# Designing an antibody Fv against chloroplast IF-1

The target was chloroplastic translation initiation factor IF-1 from green plants, a small protein that helps start protein synthesis. The site spanned several strands and their adjoining loops, mixing hydrophobic and polar side chains.

Target sequence: MTTNKKENFKQNGLKLKGVVKQCLSNGMFYVKLENNFQVLAHLSGKIRRNSIRILLGDNVIVELSPYDLSRGRILYRLNQKKK

Starting Fv: VH: QVQLQESGPGLVKPSETLSLTCTVSGGSVSGKDSIWGWIRQPPGKGLEWIGSIVPSEGTYYNPSLKSRVTISVDTSKNQFSLKMNSMTAADTAVYYCARFLIRVDYGDGGDSYQFIAYWGQGTLVTVSS VL: QSALTQPPSVSGAPGQRVAISCTGSSANIGGGYAVHWYQQLPRTAPKLLIYGKSKRASGVPDRFSGSQSGTSASLVITGLQPEDEADYFCQSGDSKLETRVFGTGTKVTVL

Predicted starting complex, target first:
């Protein structure tokens, strides 16, 4: 069955660590990556299925879009226990 | 401000490898926010993106060229490079190195953009037997 | 088979208005990818003119304006000047081709 699948990164994209800097009302997030990129990211299906809440200041892994490196998706929240 | 200058041979024989270098001045090739790339323009024709590199992170290539293109960074010389294998007459073009920038448009709905902010002067590469 | 199509040429007298269309599809402009515009003066490298749909690059006169809607974008030059004679290219991302695409280019001639 062919569905209207989301165009989310069929190619493997770069995966970078980042910090959530702003949570937007439409379920999007501004994330500042460790290479100083600031990107607009959405949640991956895995994050949504597991009911993982992403909050301001969280450390995350973001996969960047190969066609627009200003866009990405949050793959998972890092389990760092630092203050 | 950042300036870009291409260097390399202007003539390449068919089936051989093109090797071009872009020297970055006014900034670090490996600095934060660094996205570097190559674009080409056949004489009298339009523009084609070849690929980009985010130093220490990885590369993205135009799928139509990916099998024969390599982009790399040399931080000690503050340069990035293009190698393109198996050159043919169809590859004759002006080759530009470039810096891409990302901007975010903060506000309702959010938006972000990636665009080519700085272009080198270009270097003509002719593929001729 | 360009993913972004532009008229090959447009012309106008000094002081007139010209518009350059950039026609795409749901895979690029219609998929939410912003359009950027580059100006290429004769025998020179392209330079950024408009980014992010409508934002002018530094030093670009306000007689240049950009817009996009649906699957198309437009660059408008008002008060056309002789120095505006150049080639103009639009550019977007494209999720179907999995690449960045440029428009076919438009030569602006000042009469």
């Amino acid at each position: 069955m062919t569905t209207n699948k989301k165009e989310n990164f069929k190619q493997n994209g770069l995966k970078l660590k980042g910090v959530v800097k702003q949570c937007l009302s439409n379920g999007m997030f501004y994330v500042k990556l460790e290479n100083n990129f600031q990107v607009l990211a959405h949640l991956s299906g895995k994050i949504r299925r597991n009911s993982i809440r992403i909050l301001l200041g969280d450390n995350v892994i973001v996969e960047l879009s190969p066609y627009d490196l200003s866009r990405g998706r949050i793959l998972y929240r890092l389990n760092q226990k630092k203050k | 401000q950042v300036q870009l200058q291409e260097s390399g041979p202007g003539l390449v024989k068919p089936s051989e490898t093109l090797s071009l270098t872009c020297t970055v001045s006014g900034g670090s090739v490996s600095g934060k926010d660094s996205i570097w790339g190559w674009i080409r323009q056949p004489p009298g024709k339009g523009l084609e993106w070849i690929g980009s590199i985010v130093p220490s992170e990885g590369t993205y290539y135009n799928p139509s060229l990916k099998s024969r293109v390599t982009i790399s960074v040399d931080t000690s010389k503050n340069q990035f490079s293009l190698k393109m294998n198996s050159m043919t007459a169809a590859d004759t073009a002006v080759y530009y190195c470039a810096r891409f920038l990302i901007r975010v448009d903060y506000g309702d709905g959010g938006d972000s953009y990636q665009f080519i902010a700085y272009w080198g002067q270009g270097t003509l590469v002719t593929v001729s037997s | 088979q360009s993913a972004l199509t532009q008229p090959p040429s447009v012309s106008g007298a000094p002081g007139q208005r010209v518009a350059i269309s950039c026609t795409g599809s749901s895979a690029n402009i219609g998929g939410g990818y912003a359009v950027h515009w580059y100006q290429q003066l004769p025998r020179t490298a392209p330079k950024l003119l408009i980014y992010g749909k409508s934002k002018r690059a530094s030093g670009v006169p306000d007689r240049f304006s950009g817009s996009q809607s649906g699957t198309s974008a437009s660059l408008v030059i008002t008060g056309l000047q002789p120095e505006d004679e150049a080639d103009y290219f639009c550019q977007s991302g494209d999720s179907k081709l999995e690449t960045r695409v440029f428009g076919t280019g438009t030569k602006v001639t000042v009469l």

Structures and shifts in binding were all computed, and none was checked by experiment. Numbering is sequential along each chain. Binder residues are marked heavy or light, and all others belong to the target.

In the starting model, heavy CDR-H2 covered Leu14, Leu16 and Pro66, while CDR-H1 met Glu34 through Phe37. The long CDR-H3 reached Tyr30, Gln38 and Leu69 through Arg71, and the light chain rested on Tyr67. Each trial was compared with the working design, meaning the best one up to that point.

## CDR-H2, CDR-H3 and the light-chain edge

Trial 1 combined heavy Val54→Thr, heavy Gly58→Lys and light Arg100→Gln, and was expected to hurt binding. Heavy Val54 had packed against Leu14 and Phe37, and light Arg100 against Tyr67, while heavy Gly58 only grazed Leu14. The variant could not be placed reliably, so any explanation is an inference, but threonine would put a hydroxyl into a greasy patch.

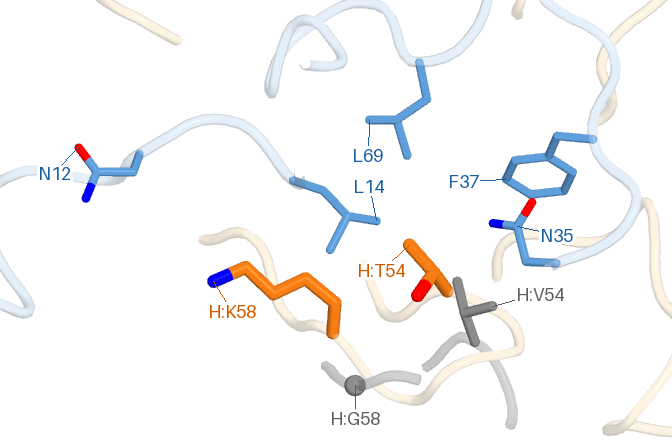
Heavy Val54→Thr and Gly58→Lys near Leu14 and Phe37, with old side chains in gray, new ones in orange and target residues in blue. In every panel, a dashed line is a polar contact in that particular model; some don't hold up in repeat predictions, and the text doesn't count them.

Trial 2 made heavy Val104→Thr, Gly110→Ala and Ser112→His, which were expected to hurt badly. Heavy Val104 had lain against Tyr30 and Gln38, and heavy Ser112 had hydrogen-bonded to Ser70 and Arg71. No dependable pose emerged. Histidine may have been too large for the serine's niche, and alanine may have restricted the loop.

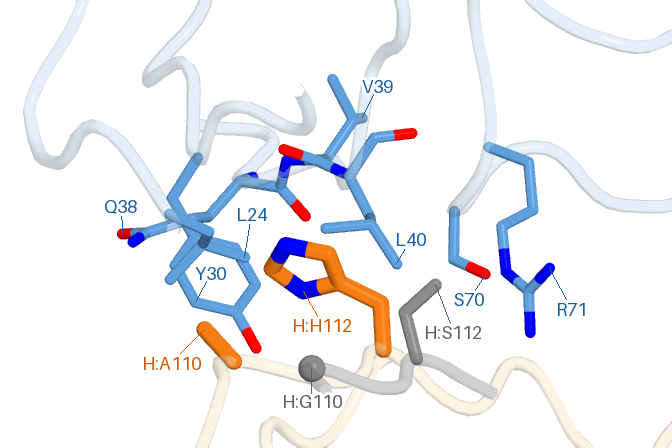
Heavy Ser112→His and Gly110→Ala, overlaid on the earlier pose near Tyr30, Leu40, Ser70 and Arg71.

In trial 3, heavy Tyr60→Asp and Gln114→Glu came with light Gly93→Val and Glu98→Trp. The set was expected to hurt greatly, and its placement was uncertain. Heavy Tyr60 had covered Gly13, Leu14, Pro66 and Leu69, a largely nonpolar surface that would poorly suit a short carboxylate. The other swaps altered positions facing Leu69 or Tyr67, so the blame could not be apportioned.

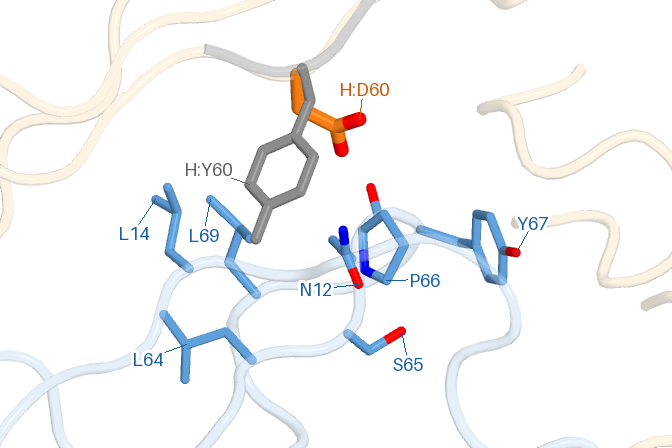
Heavy Tyr60→Asp, overlaid on the earlier pose near Leu14, Pro66 and Leu69.

Trial 4, with heavy Ile102→Tyr, Asp111→Phe and Tyr113→Asp plus light Gly32→Arg, was expected to hurt. Heavy Ile102 had nestled against Phe37, Leu69 and Ser70, where a ring might not fit. Phenylalanine could not keep heavy Asp111's salt bridge to Arg71, and the new light arginine risked repelling that same residue. The model settled on no clear arrangement.

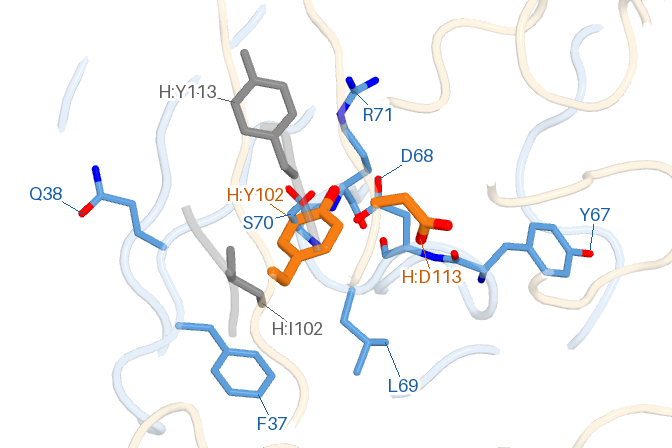
Heavy Ile102→Tyr and Tyr113→Asp, overlaid on the earlier pose near Phe37, Asp68, Leu69 and Ser70.

## The Pro66–Tyr67 loop

Trial 5 introduced heavy Tyr60→Phe, heavy Gly109→Arg and light Ser95→Asp. Together they were expected to help, and the variant became the working design. Heavy Phe60 kept the packing on Leu14, Pro66 and Leu69 without the tyrosine's hydrogen bond to the Leu14 backbone, suggesting that the ring mattered more than the hydroxyl. Light Asp95 formed a hydrogen bond with Tyr67, which the serine had only brushed.

Heavy Arg109 made little contact and lost the glycine's backbone bond to Asn26. Elsewhere, heavy Trp49 reached Tyr67, and heavy Ser112 gained packing on Leu40 while losing its bonds to Arg71. No swap could be credited alone.

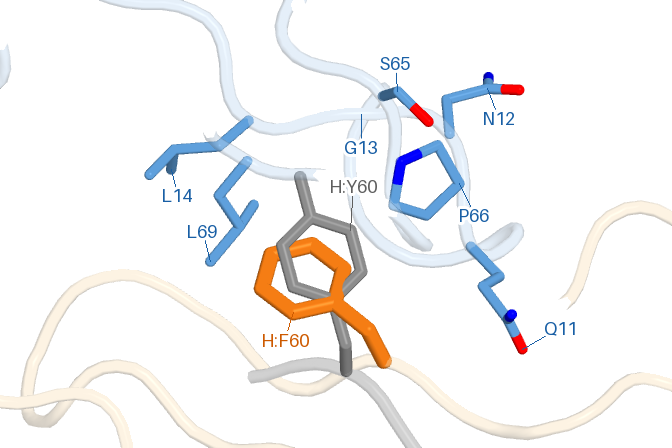
Heavy Tyr60→Phe beside Leu14, Pro66 and Leu69.

Trial 6 changed two of those positions again, with heavy Phe60→Pro and light Asp95→Thr, and was expected to hurt severely. The complex was too uncertain to read. Proline would cover much less of Leu14, Pro66 and Leu69 and constrain the backbone, while threonine might not reproduce the carboxylate's bond to Tyr67.

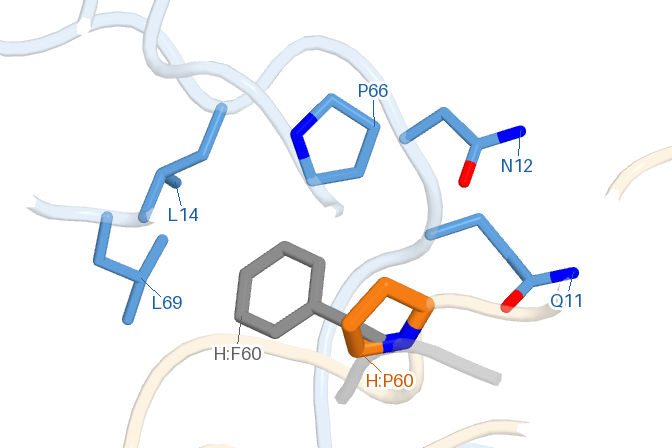
Heavy Phe60→Pro beside Leu14, Pro66 and Leu69.

## CDR-H3 and the surface around Tyr30

For trial 7, the swaps were heavy Arg103→Tyr, heavy Gly107→Tyr and light Asp94→Val. They were expected to hurt a great deal, and left the pose unresolved. All the original residues had only skimmed the target, so contacts did not explain the loss. A change in loop shape was one possibility.

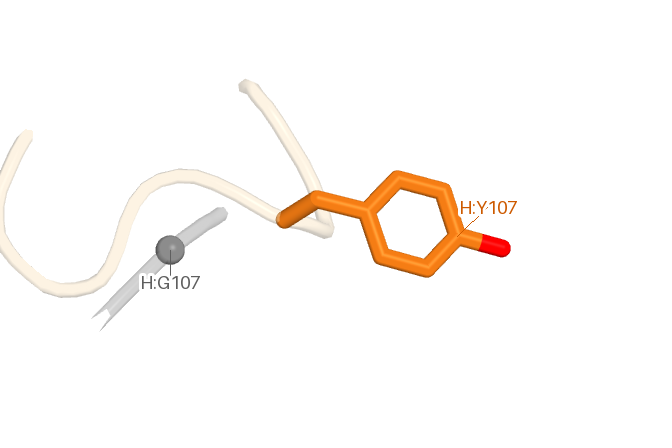
Heavy Gly107→Tyr, overlaid on the earlier pose, with no target residue close enough to draw.

Trial 8 joined heavy Tyr106→Asp to light Gly32→Glu, Tyr33→Asn and Asp94→Phe, and was expected to hurt sharply. Heavy Tyr106 had packed on Tyr30 and Gln38 and hydrogen-bonded to the latter. Light Tyr33 now lay against Asp68 and Arg71, and the backbone of light Gly32 bonded to Arg71. Removing both rings plausibly cost much of that contact, though there was no trustworthy pose to show it.

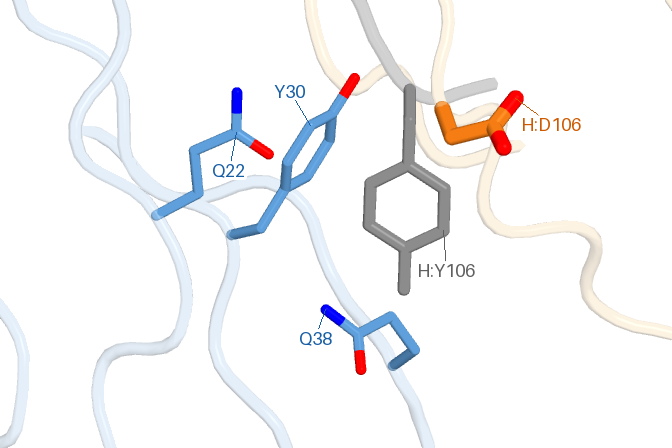
Heavy Tyr106→Asp, overlaid on the earlier pose near Gln22, Tyr30 and Gln38.

Trial 9 tested heavy Tyr61→Met, Ile102→Phe and Asp108→Leu with light Thr99→Arg. This combination was expected to hurt badly and found no convincing placement. Heavy Tyr61 and Asp108 had bonded through their backbones to Gln11 and Ser25, respectively, which new side chains need not prevent. A likelier problem was a rigid ring replacing heavy Ile102 between Phe37 and Leu69.

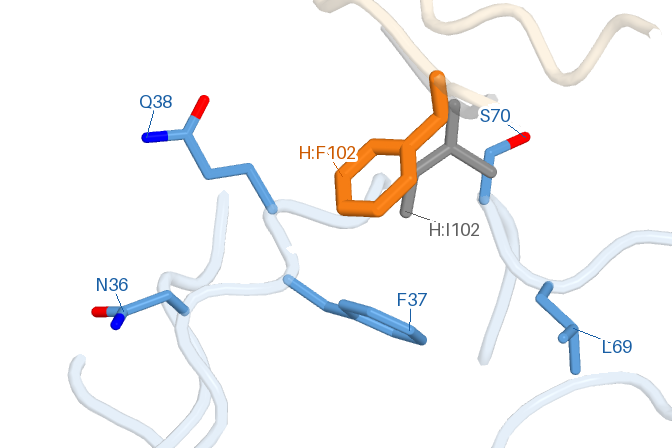
Heavy Ile102→Phe beside Phe37, Leu69 and Ser70.

In trial 10, heavy Asp33→Thr and Tyr106→Phe accompanied light Tyr33→Gly and Asp95→Pro, a set expected to hurt greatly. Heavy Asp33 had been only loosely engaged by then. The other swaps removed the hydroxyl that could bond to Gln38, the ring against Asp68 and Arg71, and the carboxylate bonded to Tyr67. With the geometry in doubt, any of them could have mattered.

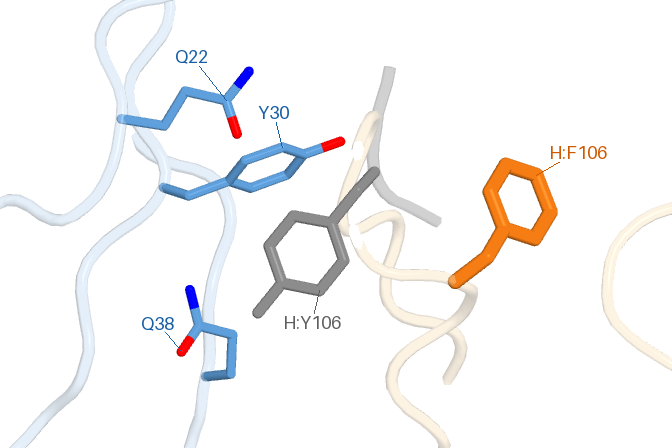
Heavy Tyr106→Phe, overlaid on the earlier pose near Gln22, Tyr30 and Gln38.

## The Leu14 patch and the Asp68 loop

Trial 11 comprised heavy Phe60→His, Val104→Tyr and Asp111→Glu, and was expected to hurt severely. No reliable complex was obtained. Histidine offered a smaller, more polar ring to Leu14, Pro66 and Leu69, while tyrosine may have crowded the valine's place against Tyr30 and Gln38. Heavy Asp111 had only glancing contacts at this stage.

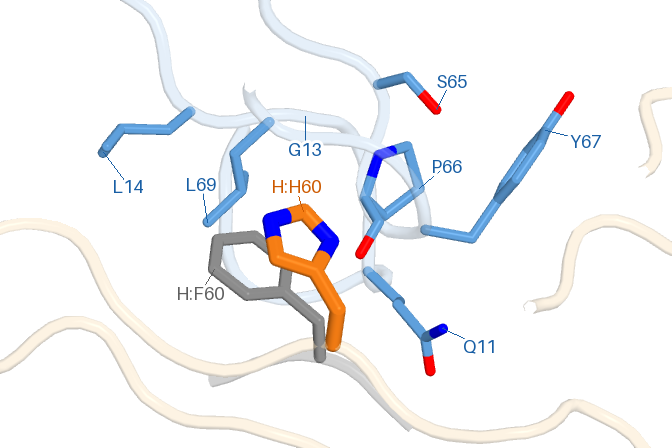
Heavy Phe60→His, overlaid on the earlier pose near Leu14, Pro66 and Leu69.

Trial 12 brought heavy Gly58→Arg, Asp108→Pro and Gln114→Glu together with light Thr99→Ala. These were expected to help, and all were carried into the working design. Where the glycine had made no steady contact, heavy Arg58 packed on Leu14 and hydrogen-bonded to the backbones of Asn12 and Gly13. Arginine suits such an edge because its long stem can lie on a hydrophobic residue while its tip donates to exposed carbonyls.

The rest was mixed. Heavy Pro108 gave up the backbone bonds to Ser25, and light Ala99 remained peripheral. Heavy Glu114 kept the bond to the Leu69 backbone and added one to Ser70, but set a negative charge near Asp68. It had also appeared in trial 3, so its effect evidently could not be read from either group alone.

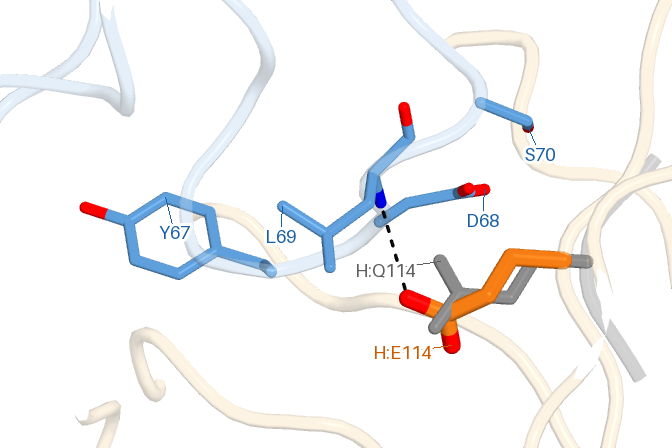
Heavy Gln114→Glu beside Asp68, Leu69 and Ser70.

## CDR-L3 and the neighboring heavy loops

Trial 13 applied heavy Asp111→Phe, light Asp94→Trp and light Glu98→Lys, and was expected to hurt sharply. Light Glu98 had packed on Lys10 and Tyr67 and hydrogen-bonded to Tyr67, so reversing its charge beside a target lysine was a plausible cause. The other swaps traded acids with little contact for bulky rings. The resulting pose was ambiguous.

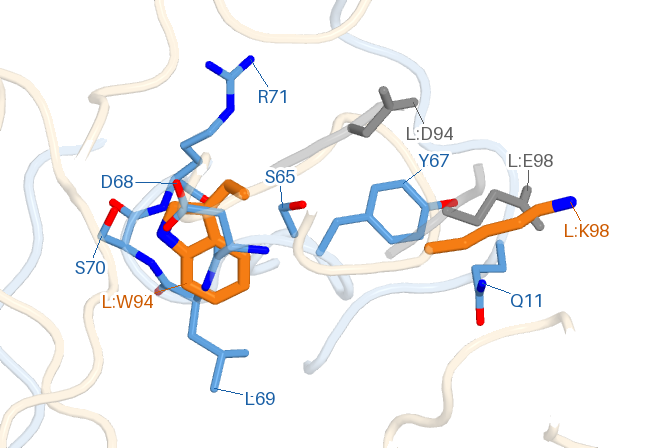
Light Glu98→Lys and Asp94→Trp, overlaid on the earlier pose near Tyr67 and Asp68.

With heavy Arg58→Ser, heavy Ile102→Trp and light Lys96→Tyr, trial 14 was expected to hurt badly and could not be positioned with confidence. Serine was probably too short to span Leu14 and the Asn12–Gly13 backbone. Tryptophan, like the earlier rings at heavy 102, may have overfilled the space by Phe37 and Leu69. Light Lys96 had made no lasting contact.

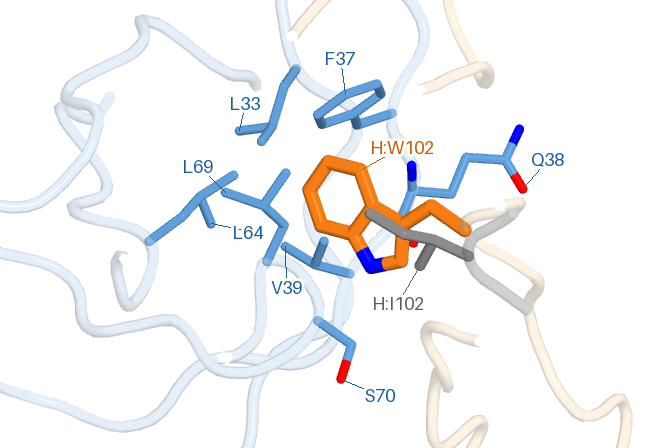
Heavy Ile102→Trp, overlaid on the earlier pose near Phe37, Leu69 and Ser70.

Trial 15 used heavy Arg58→Lys, heavy Asp111→Asn and light Asp94→Thr, which were expected to hurt greatly. Lysine kept the charge but lacked arginine's broad hydrogen-bonding head for Asn12 and Gly13. Both aspartates had been marginal to the interface, though they might have supported their loops. Without a credible pose, these causes could not be separated.

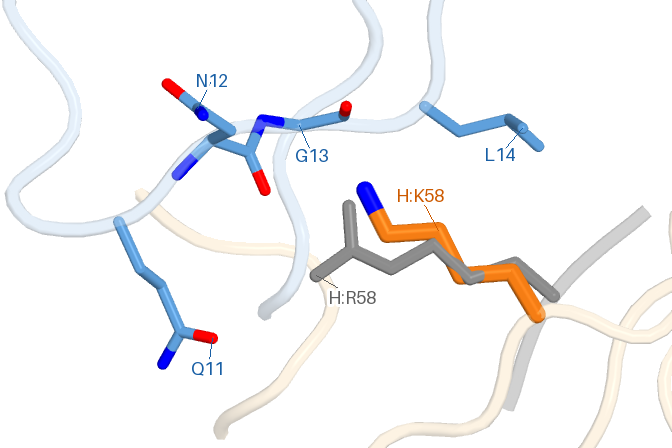
Heavy Arg58→Lys, overlaid on the earlier pose near Asn12, Gly13 and Leu14.

## The Leu16 edge

Trial 16 paired heavy Glu57→Leu with light Gly93→Ala. The pair was expected to help and was kept. Heavy Glu57 had sat near the like-charged Glu34, whereas leucine packed on Leu14, Leu16 and Asn35, plausibly trading repulsion for hydrophobic contact. Light Ala93 only brushed Tyr67 and Asp68, and its share was unknown. Elsewhere, heavy Asp111 regained its salt bridge to Arg71 and light Asp95 bonded to Lys6 and Tyr67, while heavy Glu114 lost its Asp68 packing and Ser70 bond.

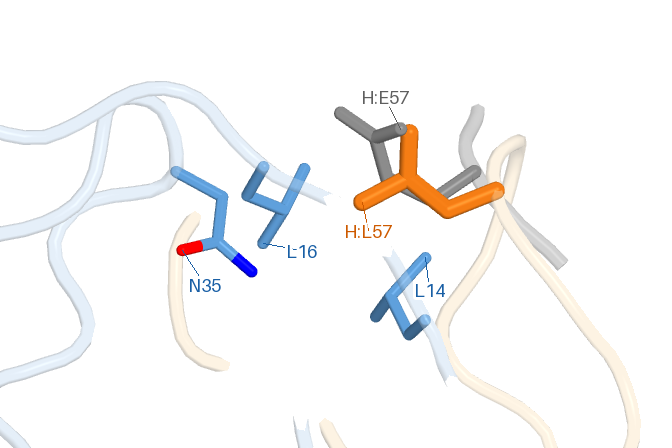
Heavy Glu57→Leu beside Leu14, Leu16 and Asn35.

## The whole interface

The design from trial 16 was the best overall, with a confidently modelled interface and predicted binding far better than at the start. It carried heavy Glu57→Leu, Gly58→Arg, Tyr60→Phe, Asp108→Pro, Gly109→Arg and Gln114→Glu, plus light Gly93→Ala, Ser95→Asp and Thr99→Ala.

Final Fv: VH: QVQLQESGPGLVKPSETLSLTCTVSGGSVSGKDSIWGWIRQPPGKGLEWIGSIVPSLRTFYNPSLKSRVTISVDTSKNQFSLKMNSMTAADTAVYYCARFLIRVDYGPRGDSYEFIAYWGQGTLVTVSS VL: QSALTQPPSVSGAPGQRVAISCTGSSANIGGGYAVHWYQQLPRTAPKLLIYGKSKRASGVPDRFSGSQSGTSASLVITGLQPEDEADYFCQSADDKLEARVFGTGTKVTVL

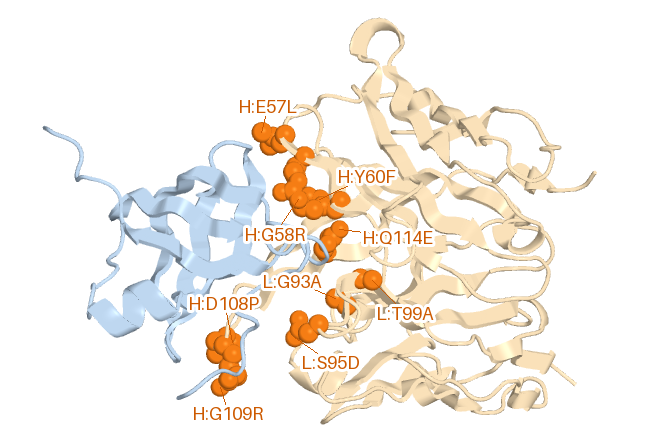
The final complex, with the target in pale blue, the binder in pale orange and side chains that differ from the start as orange spheres.

Because swaps always came in groups, the preferences at single positions are inferences. The predictions favored hydrophobic cover for Leu14, Leu16, Phe37, Pro66 and Leu69, supplied by heavy Ile35, Val54, Leu57, Phe60 and Ile102. At the border of that patch, they favored heavy Arg58 reaching the Asn12–Gly13 backbone.

Along CDR-H3, they favored compact heavy Val104 and aromatic heavy Tyr106 against Tyr30 and Gln38, with acidic heavy Asp111 and small heavy Ser112 by Ser70 and Arg71. On the light chain, they favored acids at 95 and 98 facing Lys6 and Tyr67, Arg100 against Tyr67, and the Tyr33 ring on Asp68.

The predictions argued against aromatic rings at heavy 102, an acid, proline or histidine at heavy 60, and serine or lysine at heavy 58. They also disfavored sets that replaced heavy Asp111 or light Asp94, stripped away the contacting tyrosine rings at heavy 106 and light 33, or put a positive charge at light 98.